# A nanobody interface with bacterial thioredoxin

The target was a bacterial thioredoxin, a member of a family of small redox proteins. The binder was a 118-residue nanobody. All complexes described here were modelled, and the binding outcomes were predicted from them rather than measured.

Target sequence: MSVPHLTTADYEQKVGDYKKVDKWTFKGERPCLVDFYTTWCVYCKNLNPILDDLKKEFAGKVDFYKVDLDKEPKLEEAYNIRTVPTLLLCRADGSYKQMLGTVSKLELKKIIEKELL

Starting nanobody: QVQLVESGGGLVRPGGSLRLSCAASGSVRGIDSMGWYRQAPGKQRELVARIDSGGGTMYADSVKGRFTISRDNAKNAVYLQMNSLKPEDTAVYYCNAADAGGGIRLYWGQGTQVTVSS

Co-folded model of the target and the binder:
Amino acid sequence: MSVPHLTTADYEQKVGDYKKVDKWTFKGERPCLVDFYTTWCVYCKNLNPILDDLKKEFAGKVDFYKVDLDKEPKLEEAYNIRTVPTLLLCRADGSYKQMLGTVSKLELKKIIEKELL
Amino acid sequence: QVQLVESGGGLVRPGGSLRLSCAASGSVRGIDSMGWYRQAPGKQRELVARIDSGGGTMYADSVKGRFTISRDNAKNAVYLQMNSLKPEDTAVYYCNAADAGGGIRLYWGQGTQVTVSS
Repeated sequence: MSVPHLTTADYEQKVGDYKKVDKWTFKGERPCLVDFYTTWCVYCKNLNPILDDLKKEFAGKVDFYKVDLDKEPKLEEAYNIRTVPTLLLCRADGSYKQMLGTVSKLELKKIIEKELL
Repeated sequence: QVQLVESGGGLVRPGGSLRLSCAASGSVRGIDSMGWYRQAPGKQRELVARIDSGGGTMYADSVKGRFTISRDNAKNAVYLQMNSLKPEDTAVYYCNAADAGGGIRLYWGQGTQVTVSS
């Protein structure tokens, strides 16, 4: 199953209130990874199969989502996204981290294990 | 590190034309694609058109057939020819450039106002 896409409204329901990033309340049942991308970005396209694999490998432990920044500019603004792909790693305790998404599958798997599990 | 300066906005009557220009300066060697976005009052910013270094283009459905994006790779400039303008085209138009560094880095201009009104 491919990684689901979120609108801004979906994001507010499944991840958290983007308008209050400094008063963050995480709404997910488990840690999640959000991929901020654009359809014309080559690095973003290269990341897609990696995320599909990791979604299967971390099923039940980590939720995976994608956001198209050309369709969801409010999320781009809220997180000050200046590169694509950008990954948001949201922890169960309500903390989160941003990172560049230009990493190998093995590197990203290690990061998920360290930061989200 | 990349600076984008838009020009060519203004006031025009319905059915008229405008040509927007955007020049990139600074560390321009890595620029891969450039594009135009717009934001009307009370609305979200939307993609209008993009062009890559090989001349491949994409357009929003609302502007197909009326707007043409082009670029001058030697000048690192992008242009938007806007024909058959309508009141709903009224917006601030922003230039965007993508640099193929470590990730695709996004740069934005400050915007130029286009107003289509009788």

The site on the target comprised loop residues Trp40, Cys41, Leu69 to Lys71, Arg82 to Val84 and Thr102, and helical residues Tyr43, Pro73 and Glu76. Numbering is sequential along each chain, with no antibody scheme applied.

Each variant was made from the working design, the best so far, and compared with it. Mutations are always in the binder.

## CDR2, CDR3 and the target's Trp40

The predicted affinity conferred by Ser33Asp, Arg50Leu and Ile104Val trailed far behind that of the starting design. Arg50 had rested against target Trp40, and Ile104 against target Cys41, Tyr43 and Val84. The smaller replacements may have left gaps, but the variant had no reliable pose to inspect.

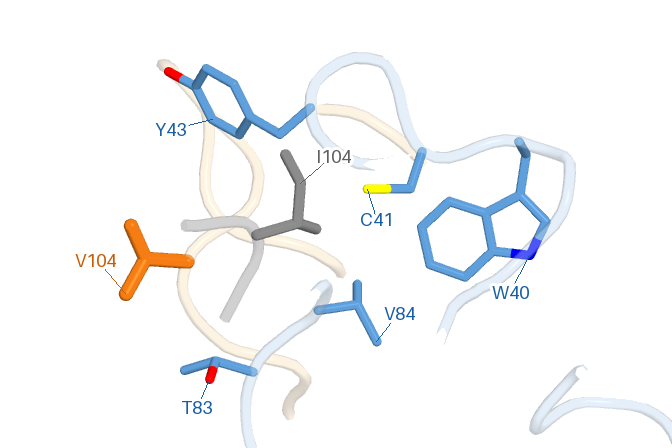
Ile104Val overlaid on the earlier pose near target Trp40, Cys41, Tyr43 and Val84, with the old side chain gray, the new one orange and target residues blue. These views use one predicted model apiece and draw its polar contacts as dashes; the text follows the consensus of the predictions, so the two can differ.

The Ser33Ile, Gly101Glu, Gly102Arg and Ile104Leu mutations severely compromised predicted affinity. Ile33 and Leu104 reached target Trp40, but the backbone hydrogen bonds from Gly101 to target Tyr43 and from Gly102 to target Thr102 disappeared. Binder Met58 left Trp40, while binder Arg105 lost its packing on target Thr83 and approached the like-charged target Arg82. These costs plausibly outweighed the new packing.

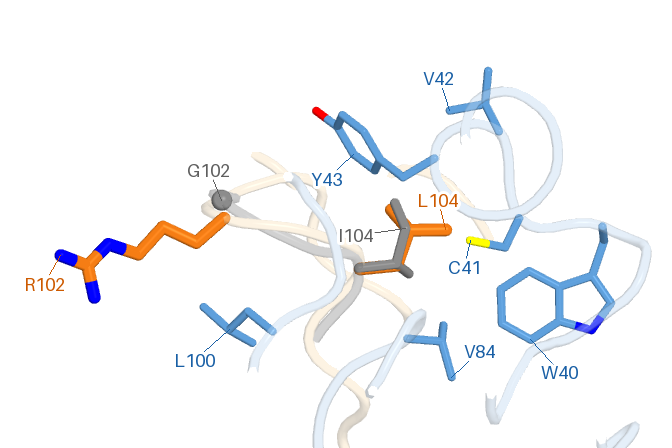
Ile104Leu and Gly102Arg with target Trp40, Cys41, Tyr43, Val84 and Leu100.

In the presence of Gly102Leu, Arg105Ser and Leu106Ala, modelled binding appeared greatly diminished. The backbone bonds at 102 and 106 survived, Ser105 hydrogen-bonded to target Thr83, and binder Tyr37 gained a bond to target Trp40. However, alanine lost the leucine's packing against target Trp40, Arg82 and Val84, suggesting that polar contacts could not replace that nonpolar bulk.

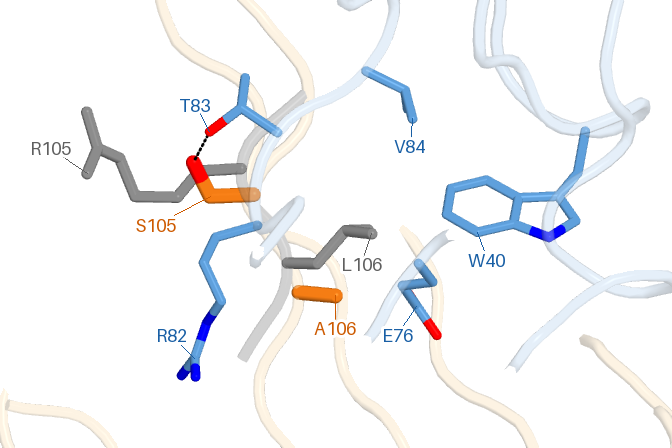
Leu106Ala and Arg105Ser with target Trp40, Arg82, Thr83 and Val84.

Per the model, Ser33Asp, Arg50Val, Gly102Ile and Ile104Asn probably lowered affinity by a wide margin. No dependable complex emerged. Asparagine would put a polar amide into the largely hydrophobic space that Ile104 had filled, though that was only one possible cause.

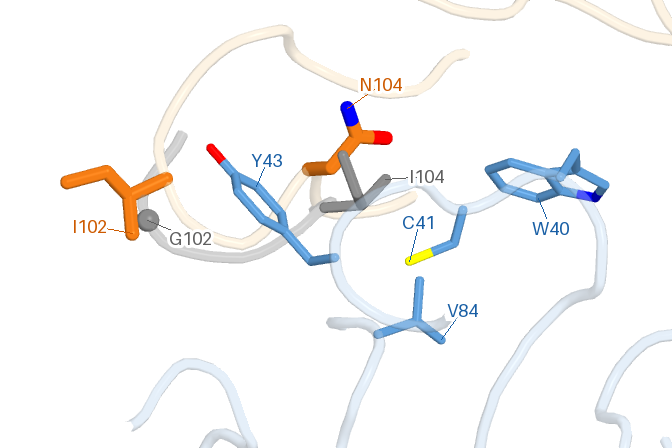
Ile104Asn and Gly102Ile overlaid on the earlier pose near target Trp40, Cys41, Tyr43 and Val84.

## The glycine stretch of CDR3

Our model suggested that Arg50Phe, Gly102Val and Gly103Ile strongly hindered recognition of the target. The binding orientation became uncertain. Gly103 had only grazed the target, but glycine permits backbone turns that branched residues resist, so the loop may have been strained.

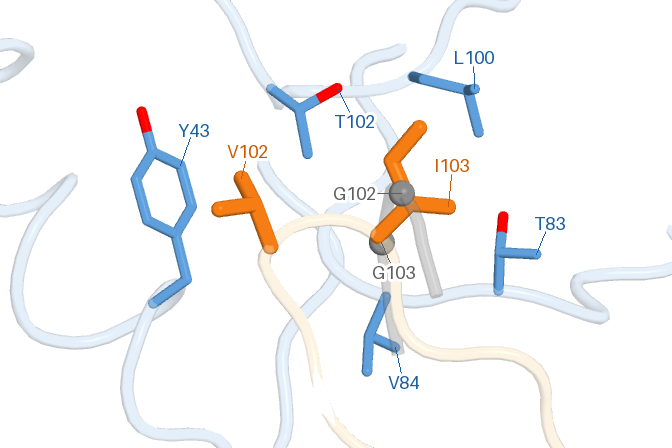
Gly103Ile and Gly102Val with target Tyr43, Thr83, Val84, Leu100 and Thr102.

The computed affinity conferred by Gly102Ser, Gly103Ile and Leu106Gln fell far short of the working design's. Ile103 gained packing on target Thr83, Leu100 and Thr102, but Ser102 lost the backbone bond to Thr102. Gln106 kept its backbone pairing with target Arg82 while packing only against target Trp40, perhaps because its amide suited the surface around Val84 poorly.

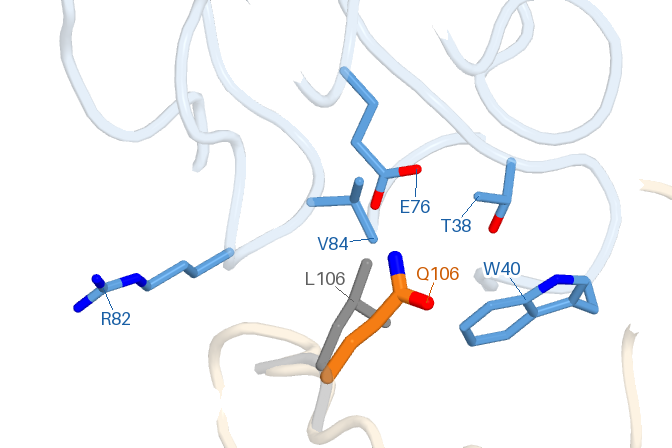
Leu106Gln with target Trp40, Glu76, Arg82 and Val84.

The Arg50Leu, Gly101Ala and Arg105Ser mutations sharply compromised predicted affinity. These positions had engaged target Trp40, Tyr43 and Thr83, respectively. Without a credible pose, the loss could not be traced to any one of them.

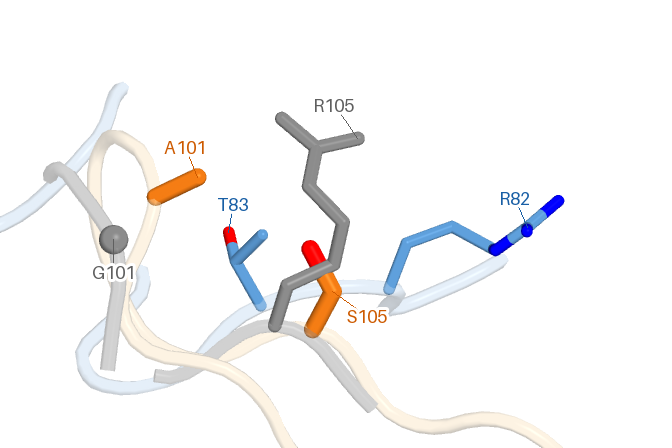
Arg105Ser and Gly101Ala with target Arg82 and Thr83.

With Arg50Trp, Gly101Tyr and Gly103Tyr, modelled binding appeared much weaker, and the nanobody's placement was unresolved. Arginine can lay its positive charge over an aromatic ring such as target Trp40, an attraction that neutral tryptophan would not reproduce. The tyrosines also added considerable bulk to the loop.

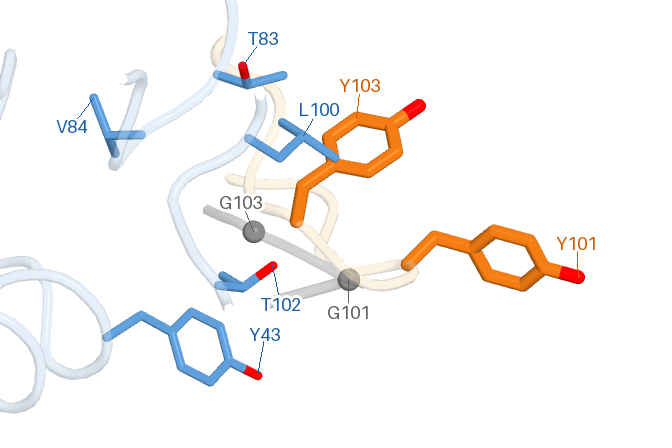
Gly103Tyr and Gly101Tyr with target Tyr43, Thr83, Val84, Leu100 and Thr102.

## The surface from target Trp40 to Arg82

Per the model, Arg50Leu, Gly103Asn and Leu106Ala probably lowered affinity steeply. Both Arg50 and Leu106 had contacted target Trp40, so shortening them may have left the ring poorly covered. No trustworthy pose was available to confirm this.

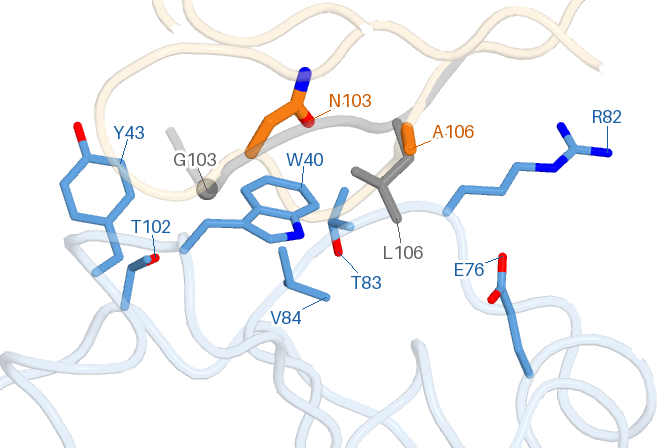
Leu106Ala and Gly103Asn overlaid on the earlier pose near target Trp40, Tyr43, Arg82 and Val84.

Our model suggested that Arg50Trp, Ala98Met and Ile104Thr greatly hindered recognition. This variant also lacked a well-defined orientation. It enlarged both Arg50 and Ala98 beside target Trp40 and placed a hydroxyl where Ile104 had made nonpolar contacts.

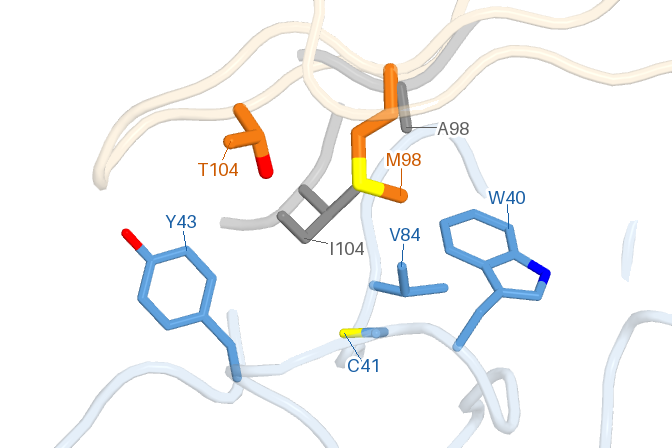
Ile104Thr and Ala98Met overlaid on the earlier pose near target Trp40, Cys41, Tyr43 and Val84.

The predicted affinity conferred by Arg50Leu, Gly101Pro, Gly102His and Arg105Tyr lagged far behind the working design's. Proline would stiffen the loop where the glycines had bonded to the target. More tellingly, every replacement of Arg50 so far had left the pose uncertain, which hinted at a shared cause.

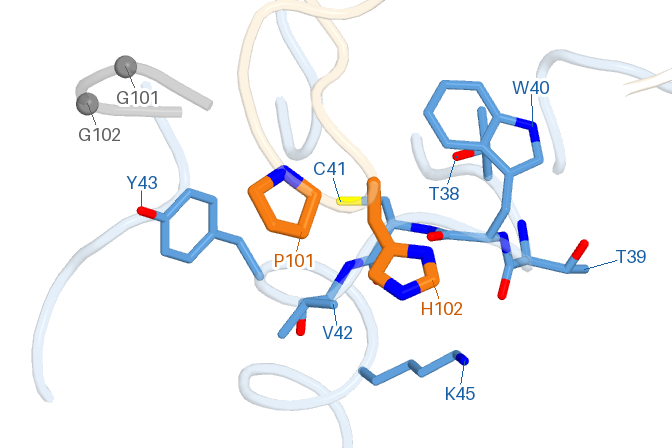
Gly102His and Gly101Pro overlaid on the earlier pose near target Trp40, Cys41, Val42 and Tyr43.

The Ala98Met, Gly102Gln and Leu106Phe mutations heavily compromised predicted affinity. Met98 stayed against target Trp40, while Phe106 left that ring and spread across target Glu76 and Ile81 to Val84. Gln102 lost its hold on the target, and the broader packing apparently did not compensate. The starting nanobody remained the working design.

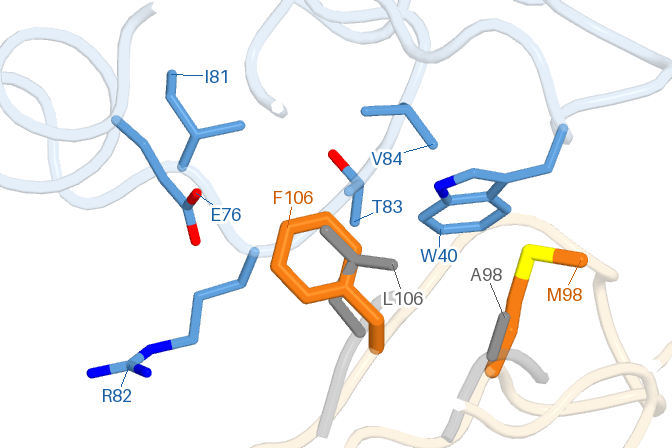
Leu106Phe and Ala98Met with target Trp40, Glu76, Ile81, Arg82, Thr83 and Val84.

## CDR3 beside target Tyr43 and Val84

In the presence of Arg29Asp, Ala100Ile and Gly103Ala, modelled binding appeared enhanced, and this variant became the working design. Ile100 settled against target Tyr43, which alanine had only brushed, and Ala103 met target Leu100. Binder Ile104 lost contact with target Cys41, and position 29 made no lasting contact in either form. The added nonpolar packing may have helped, although no mutation was tested alone.

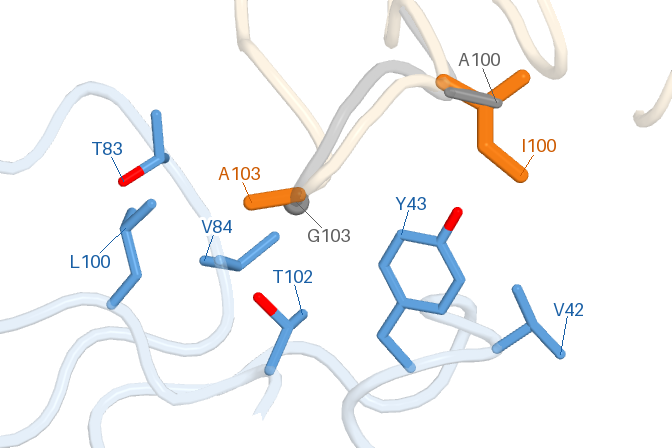
Gly103Ala and Ala100Ile with target Val42, Tyr43, Val84, Leu100 and Thr102.

Per the model, Met58Ile, Gly101Tyr, Ala103Gly and Ile104Leu probably boosted affinity, and all were carried forward. Leu104 added target Trp40 and Cys41 to the isoleucine's contacts with Tyr43 and Val84, keeping the backbone pairing with Val84. Ile58 stayed on Trp40. Meanwhile, binder positions 100 and 101 lost their hold on Tyr43, position 103 on target Leu100, and Leu106 on Trp40.

The fuller fit at 104 may have outweighed those losses. Leu104 and Tyr101 had each appeared in a much poorer variant, so neither guaranteed a gain.

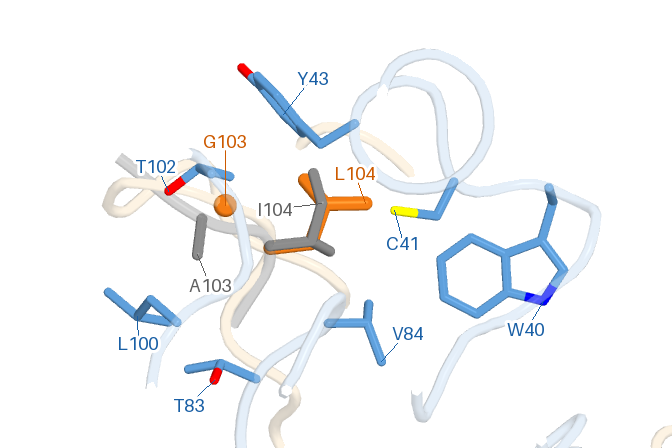
Ile104Leu and Ala103Gly with target Trp40, Cys41, Tyr43, Val84 and Thr102.

Our model suggested that Gly102Asn, Gly103Val, Leu104Phe and Arg105Ser badly hindered recognition. Phe104 additionally reached target Val42, Val103 lay against target Thr83, Leu100 and Thr102, and binder Leu106 regained Trp40. However, Asn102 lost the backbone bond to Thr102 and Ser105 only skimmed Thr83, which may have mattered more.

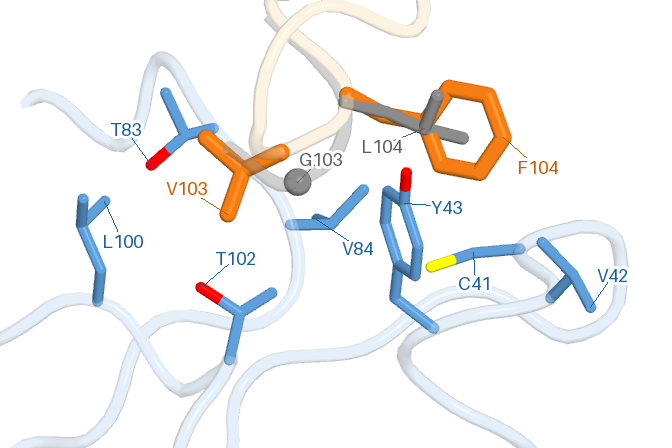
Leu104Phe and Gly103Val with target Cys41, Val42, Tyr43, Val84 and Leu100.

The computed affinity conferred by Ile100Val, Gly102Ser, Leu104Val and Arg105Met was far below the working design's. Position 100 remained peripheral, Met105 lay along target Arg82 and Thr83, and binder Leu106 returned to target Trp40. The shorter Val104 no longer reached that ring and Ser102 lost the bond to target Thr102, both plausible contributors.

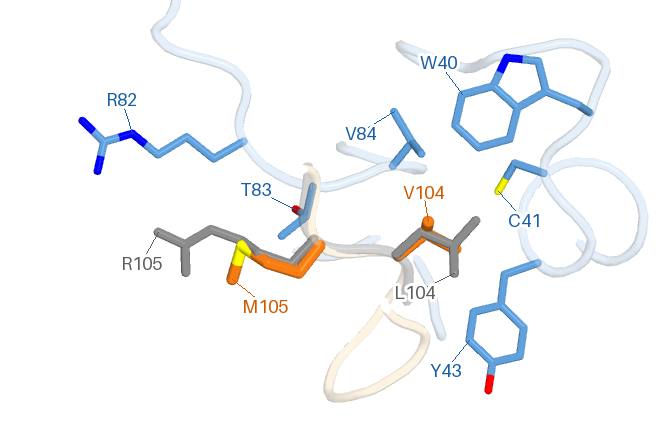
Leu104Val and Arg105Met with target Trp40, Cys41, Tyr43, Arg82, Thr83 and Val84.

The Ser33Thr, Arg50Leu and Leu104Pro mutations drastically compromised predicted affinity, leaving no reliable pose. Arg50 was again absent, and proline, which lacks a backbone NH, could have disrupted the pairing with target Val84.

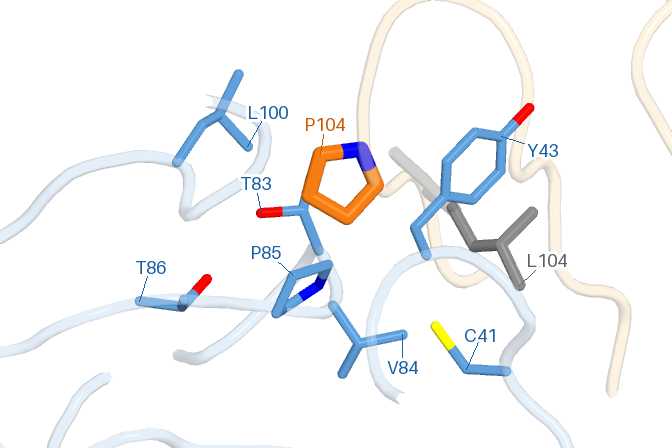
Leu104Pro overlaid on the earlier pose near target Cys41, Tyr43, Thr83, Val84 and Pro85.

## The interface as a whole

The best design carried Arg29Asp, Met58Ile, Ala100Ile, Gly101Tyr and Ile104Leu, with glycine restored at 103. Its interface was modelled with confidence, and its predicted binding was far better than at the start.

Final nanobody: QVQLVESGGGLVRPGGSLRLSCAASGSVDGIDSMGWYRQAPGKQRELVARIDSGGGTIYADSVKGRFTISRDNAKNAVYLQMNSLKPEDTAVYYCNAADIYGGLRLYWGQGTQVTVSS

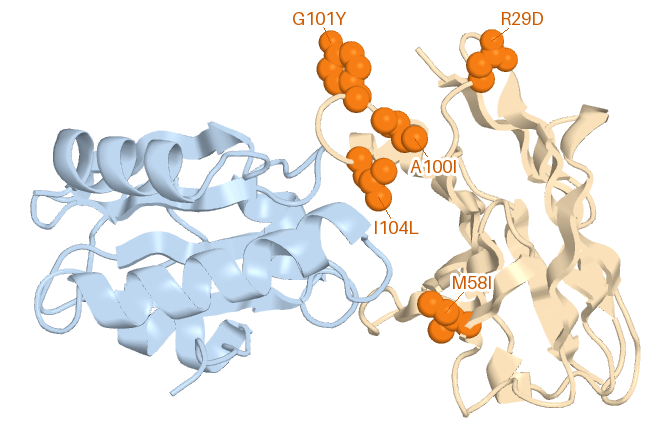
The final complex, with the target pale blue, the binder pale orange and side chains that differ from the start shown as orange spheres.

The predictions favored covering target Trp40 with binder Arg50, a small Ala98 and aliphatic residues at 58 and 104. Leucines at 104 and 106 combined hydrophobic packing with backbone bonds to target Val84 and Arg82, respectively. Gly102 bonded to target Thr102, and a long side chain at 105 lay on target Thr83.

The framework, never mutated, held the rest of the site. Its Tyr37 and Leu47 met target Asp70, Gln44 engaged target Lys71 and Pro73, and Arg45 formed a salt bridge with target Glu76.

The predictions disfavored every variant that replaced Arg50 or Gly102, put a bulky residue at 103, or put a small or polar one at 104 or 106. Because mutations always came in groups, these preferences were inferred from patterns. Overall, the models favored modest aliphatic changes that preserved Arg50 and the backbone bonds of positions 102, 104 and 106.